# Replacements in a nanobody against a Chryseobacterium RNase A-like domain

An arginine stood out on the target's helical face, where the starting nanobody met it with acidic and aromatic side chains at once. The target was an RNase A-like domain-containing protein from an unclassified Chryseobacterium, possibly one domain of a longer chain. All structures and binding outcomes here were predicted by computer, and none was measured.

Target sequence: MATSVTPAPAEASTFTNEAVAESVIRSTIRSNRTAIKSWLKGSNSVDNLVLEYNGVNNIGRGIMRNTGIINELNNARIVLKSNGSGNYFILTAFPK

Starting nanobody: EVQLVESGGGLVQAGGSLRLSCVASGITDDSDYMAWYRQPPGNERDWVATISGDKIDYADSVKGRFTVSRDNAKNTLYLQMNSLEPEDTATYYCWDQFDFIWGQGTLVTVSS

Here is the predicted structure of the unmutated complex.
Amino acid sequence: MATSVTPAPAEASTFTNEAVAESVIRSTIRSNRTAIKSWLKGSNSVDNLVLEYNGVNNIGRGIMRNTGIINELNNARIVLKSNGSGNYFILTAFPK
Amino acid sequence: EVQLVESGGGLVQAGGSLRLSCVASGITDDSDYMAWYRQPPGNERDWVATISGDKIDYADSVKGRFTVSRDNAKNTLYLQMNSLEPEDTATYYCWDQFDFIWGQGTLVTVSS
Repeated sequence: MATSVTPAPAEASTFTNEAVAESVIRSTIRSNRTAIKSWLKGSNSVDNLVLEYNGVNNIGRGIMRNTGIINELNNARIVLKSNGSGNYFILTAFPK
Repeated sequence: EVQLVESGGGLVQAGGSLRLSCVASGITDDSDYMAWYRQPPGNERDWVATISGDKIDYADSVKGRFTVSRDNAKNTLYLQMNSLEPEDTATYYCWDQFDFIWGQGTLVTVSS
């Protein structure tokens, strides 16, 4: 952020490893139980559910497309998709 | 921490029945949102059924043959499988949606 004041470009990011990814996802799902329950009990055609993880420790890194700058990332976005039967799957998850 | 243990798998002839159990242990805040999945040999894990609050849903391939039930006093989810077919051969897994955890699986083999 502080290294660029122009529009933020797309960033490619990855978790440090699979274990970190799983831990972040589990924590995010547990912290959002009520929101997920409400969303699953709604219509099977509802939009995807976007969840935010906010942490203080490094969980991954990102590379800015326009500059190549590598950033250590502490936060993540997890997107859930309903399968229409009271279940969900992780559509995507990435550090940010 | 929640742990899930499936049991009840085995070898059965086509047309037979089995009942699988999934016992949940540890702290769980919402055992209402659980599912059964199965993984046929050499294939991806497929959804079988979900229990979500008071709602139960089934994959088309098992409707009318499989029944999910739950005993909340025992923290146990059941899958009653009737009219088994060789295509039902798979490792069956229990899934806890809100603890984001799988069981270790129980193998069901249906012979012709």

Numbering runs sequentially along each chain, without an antibody scheme. That arginine, target R33, formed salt bridges with binder D29 and D99 and lay against binder F98. Beside it were a hydrophobic patch around target I25, I29 and I90 and a loop from G84 to N87. Each mutant was built on the best design so far, called the working design, and compared with it.

## F100W

Binder F100, in CDR3, rested on target I25, R26, I29 and I90. The F100W mutant was predicted to bind about equally well, and F100 stayed. The model could not place this complex reliably, leaving the larger ring's fit uncertain.

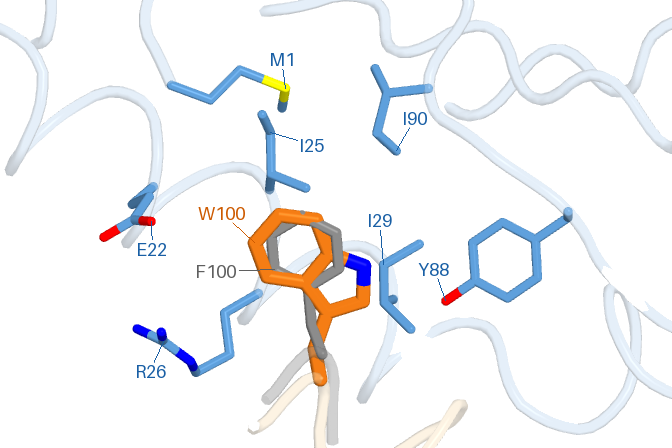
F100W near target I25, R26, I29 and I90, with the old side chain gray, the new one orange and target residues blue. Here and below, any dashes link polar atoms that lie close in one sampled model; the description keeps to bonds found in a majority of the models.

## F100L

Leucine was tried in place of the same ring on the hydrophobic patch. Carrying F100L, the modelled complex appeared as stable as the working design, which was retained. L100 reached only target R26 and I29, but its backbone hydrogen-bonded to R26, and binder D30 gained a salt bridge to target R33. These gains may have offset the reduced coverage.

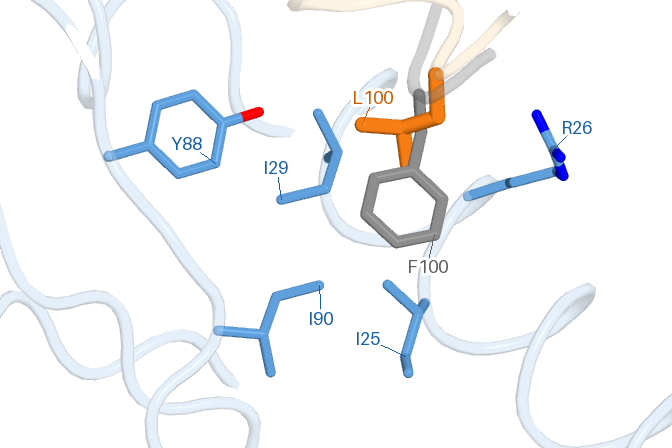
F100L beside target I25, R26, I29, Y88 and I90.

## A35N

Binder A35, in CDR1, had no consistent contact with the target. For the A35N mutant, the interface was predicted to bind better, and it became the working design. N35 hydrogen-bonded to target N87. Binder T50 also bonded to N87, D57 bonded to target S85, and W95 settled against target Y88. An amide can both donate and accept hydrogen bonds, and this one probably helped seat the polar loop against the nanobody.

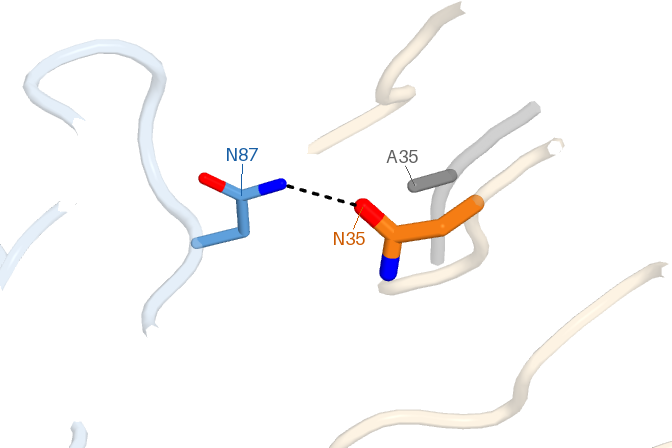
A35N beside target N87.

## F100Y

Binder F100 still covered target I25, R26, I29 and I90, now with a backbone hydrogen bond to R26. Relative to the working design, F100Y made the predicted interaction stronger and was carried forward. Y100 kept the same contacts, so they did not explain the gain. A ring with a polar tip may suit a hydrophobic patch bordered by charge.

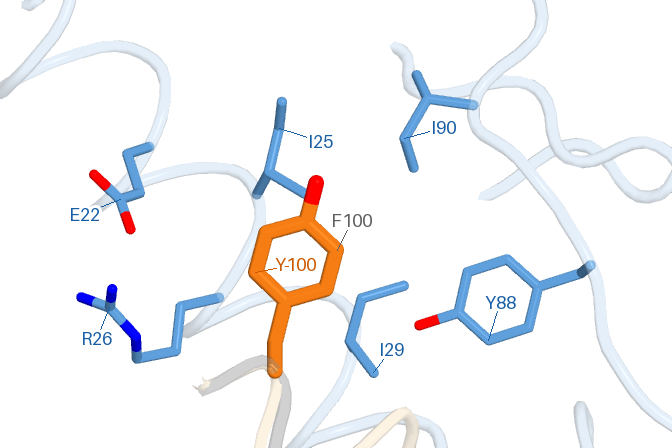
F100Y among target E22, I25, R26, I29, Y88 and I90.

## Q97S

Binder Q97, in CDR3, lay against target N87 and Y88, hydrogen-bonding to the G86 backbone and, through its own backbone, to Y88. For this binder, Q97S greatly hindered predicted binding and was dropped. S97 kept the Y88 bond and added one to N87, but lost the packing and the G86 bond. Binder T50 also lost its bond to N87. Serine was probably too short to span the loop.

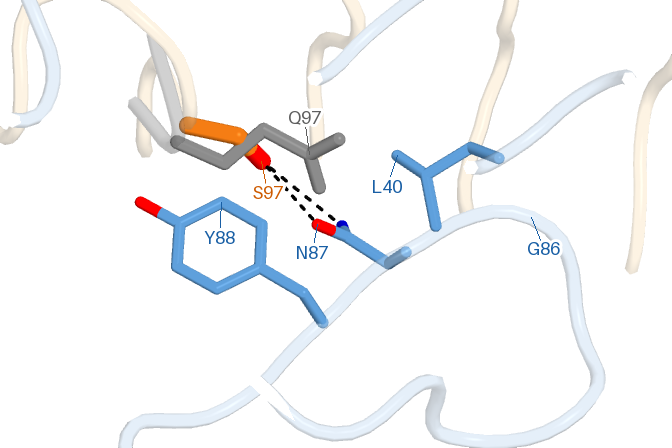
Q97S near target G86, N87 and Y88.

## D99E

Binder D99, in CDR3, formed a salt bridge with target R33 and a backbone hydrogen bond with target R30. The D99E mutant probably bound about equally, according to the model, and D99 stayed. The longer acid bridged both arginines and moved its backbone bond to target R26, while binder F98 and Y100 lost their backbone bonds. The extra charge pairing seemed to be cancelled by these nearby losses.

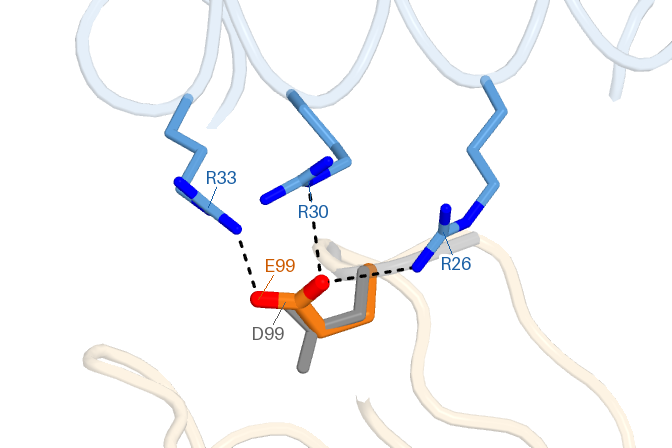
D99E beside target R26, R30 and R33.

## F98Y

Binder F98, in CDR3, sat against target R33, I36 and K37, its backbone hydrogen-bonded to R33. With F98Y, the computed complex looked as stable as before, so the replacement was not kept. Y98 reproduced those contacts, and its hydroxyl apparently found no useful partner.

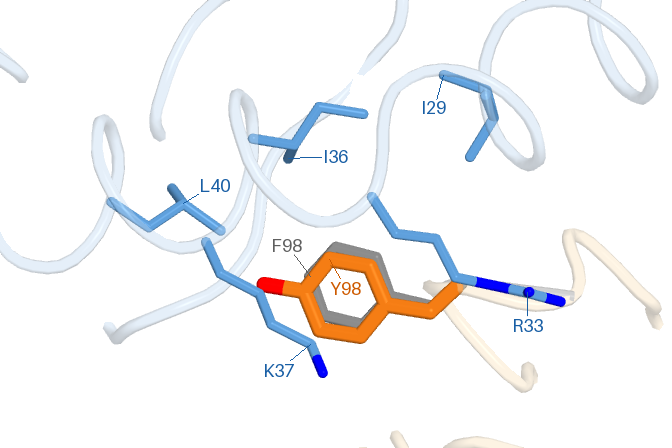
F98Y against target R33, I36, K37 and L40.

## D57N

Binder D57, in CDR2, touched and hydrogen-bonded to target S85. The D57N interface was predicted to bind no differently, and D57 remained. N57 still touched S85, now bonding to its backbone. This suggested that a neutral polar group could serve here as well as a charged one.

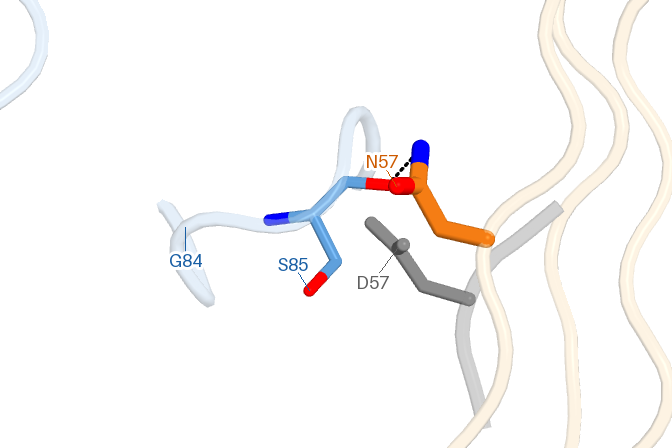
D57N beside target G84 and S85.

## F98W

Tryptophan replaced binder F98 at its seat on target R33, I36 and K37. F98W made the predicted interaction far weaker than the working design's and was discarded. No reliable binding arrangement emerged. Since tyrosine had been tolerated, the wider double ring may have exceeded the available room.

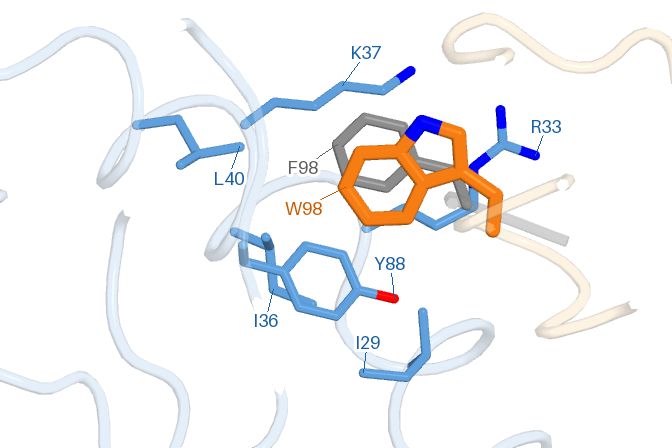
F98W near target R33, I36, K37 and L40.

## Y33E

Binder Y33, in CDR1, only grazed target K41 and G86. Y33E severely hindered predicted binding and was not adopted. The complex could not be modelled with confidence, so no contacts explained the loss. A nearby lysine was apparently not enough to make an acid a substitute for the ring.

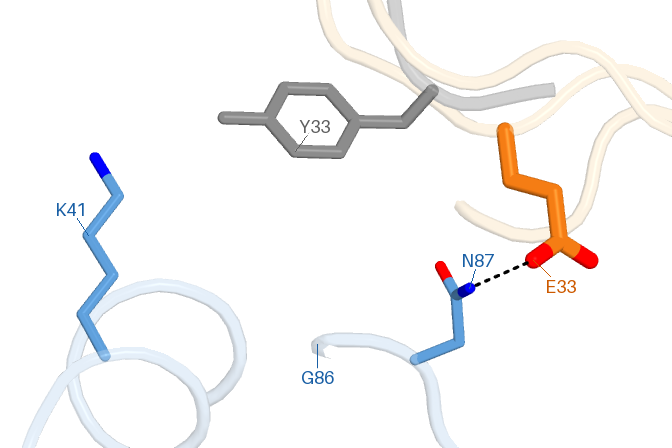
Y33E near target K41, G86 and N87.

## Y33L

Leucine next replaced the same tyrosine, with its light touch on target K41 and G86. The Y33L mutant was expected to bind worse, and Y33 stayed. L33 leaned on target N87 and Y88, while binder W47 and D57 stopped packing on S85 and W95 left Y88. Tyrosine may have helped position the target loop despite making little direct contact.

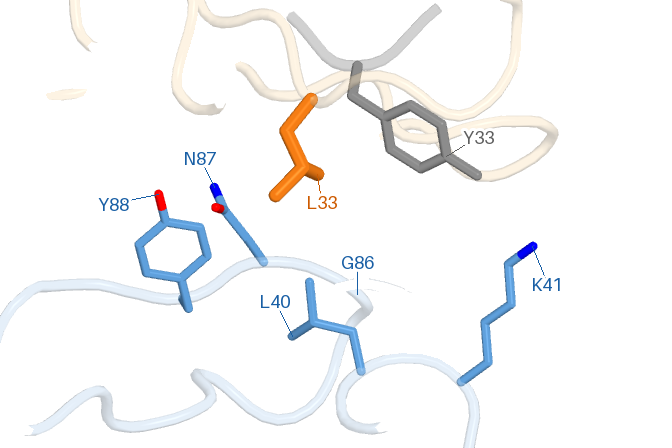
Y33L near target K41, G86, N87 and Y88.

## K55Y

Binder K55, in CDR2, had no persistent target partner. Carrying K55Y, the modelled complex appeared less stable, and the replacement was set aside. Y55 rested on target S85, while binder T50 ceased packing on N87. The contacts gave no clear cause, although a small polar loop offers an aromatic ring little to bury against.

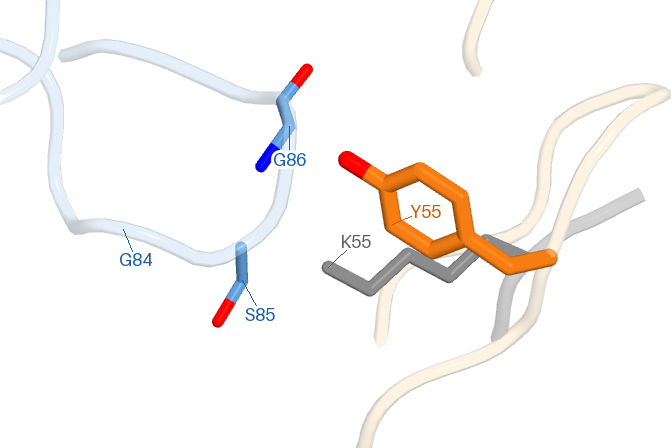
K55Y beside target G84, S85 and G86.

## F98L

Leucine replaced binder F98, still lodged against target R33, I36 and K37. The F98L interface was predicted to bind far better, and this mutant became the working design. L98 kept those contacts and the backbone bond to R33. In CDR2, binder S52 and K55 gained hydrogen bonds to the backbones of target G86 and G84, respectively, though T50 no longer packed on N87. The smaller side chain may have let the nanobody settle closer to the loop, consistent with tryptophan's poor showing.

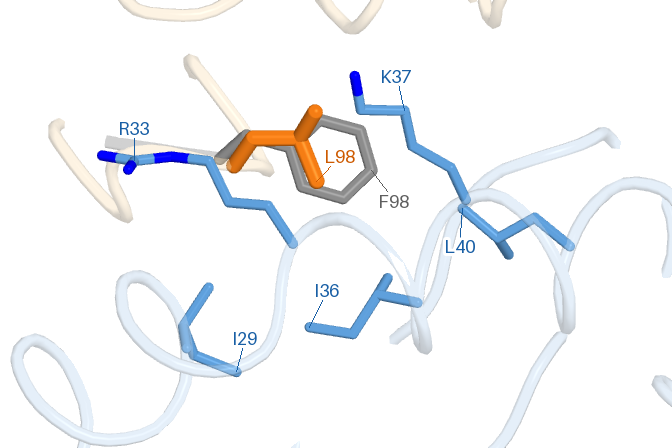
F98L against target R33, I36, K37 and L40.

## Y33L again

In the current working design, binder Y33 lay against target K37. Replacing it with leucine made the predicted interaction far weaker, and tyrosine was kept. L33 again turned to target N87 and Y88. Despite gains by binder D32 and Q97, W47 and D57 lost their packing on target S85, and K55 lost its bond to G84. The repeated loss at S85 supported the idea that Y33 helped align this side of the interface.

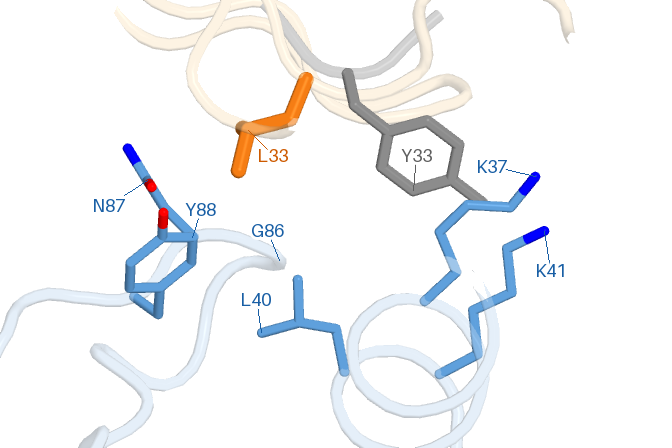
Y33L near target K37, G86, N87 and Y88.

## I101V

Binder I101, in CDR3, rested on target R26. For this binder, I101V was neutral for predicted binding and was not taken forward. V101 merely brushed target R26 and R30, and binder D99 lost a salt bridge to R30. Both weakened contacts were probably peripheral.

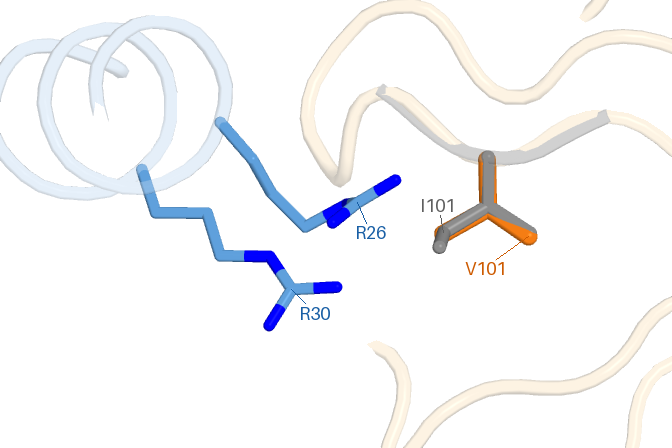
I101V beside target R26 and R30.

## L98P

Binder L98 pressed on target R33, I36 and K37 and held the backbone bond to R33. The L98P mutant was predicted to bind far worse and was rejected. The model found no dependable pose. Proline restricts backbone geometry and lacks an amide hydrogen, so it may have distorted this stretch of CDR3.

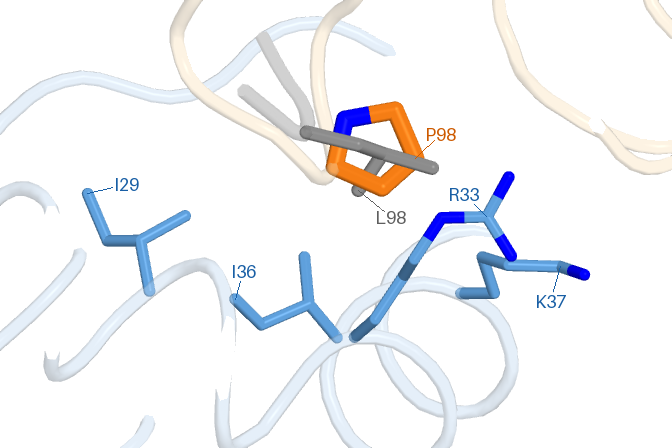
L98P near target I29, R33, I36 and K37.

## What the target wanted

The best design combined A35N, F100Y and F98L. Its interface was confidently modelled, and it was predicted to bind far better than the start.

Final nanobody: EVQLVESGGGLVQAGGSLRLSCVASGITDDSDYMNWYRQPPGNERDWVATISGDKIDYADSVKGRFTVSRDNAKNTLYLQMNSLEPEDTATYYCWDQLDYIWGQGTLVTVSS

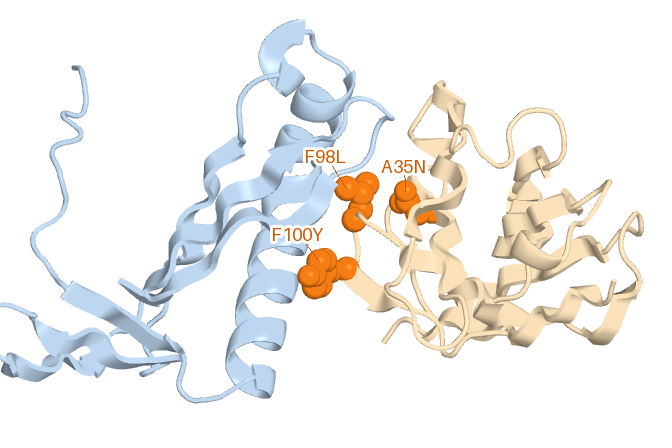
The whole final complex, with the target pale blue, the binder pale orange and the side chains that differ from the start as orange spheres.

On the helical face, the predictions favored a medium-sized aliphatic side chain at binder position 98, against target R33, I36 and K37. They favored tyrosine at binder position 100, over target I25, R26, I29, Y88 and I90. Binder D29, D30 and D99 paired with target R33, K37 and R30/R33, respectively, although their charges were never removed to test their worth.

At the target's G84 to N87 loop, the predictions favored polar partners: asparagine at binder position 35 and the long reach of Q97, accompanied by hydrogen bonds from T50, S52, K55 and D57. They also favored keeping binder Y33, even where its direct contact looked slight.

The conservative replacements tried at binder positions 57, 99 and 101 made little predicted difference. The choices to avoid, by these predictions, were tryptophan or proline at 98, serine at 97, glutamate or leucine at 33, and tyrosine at 55.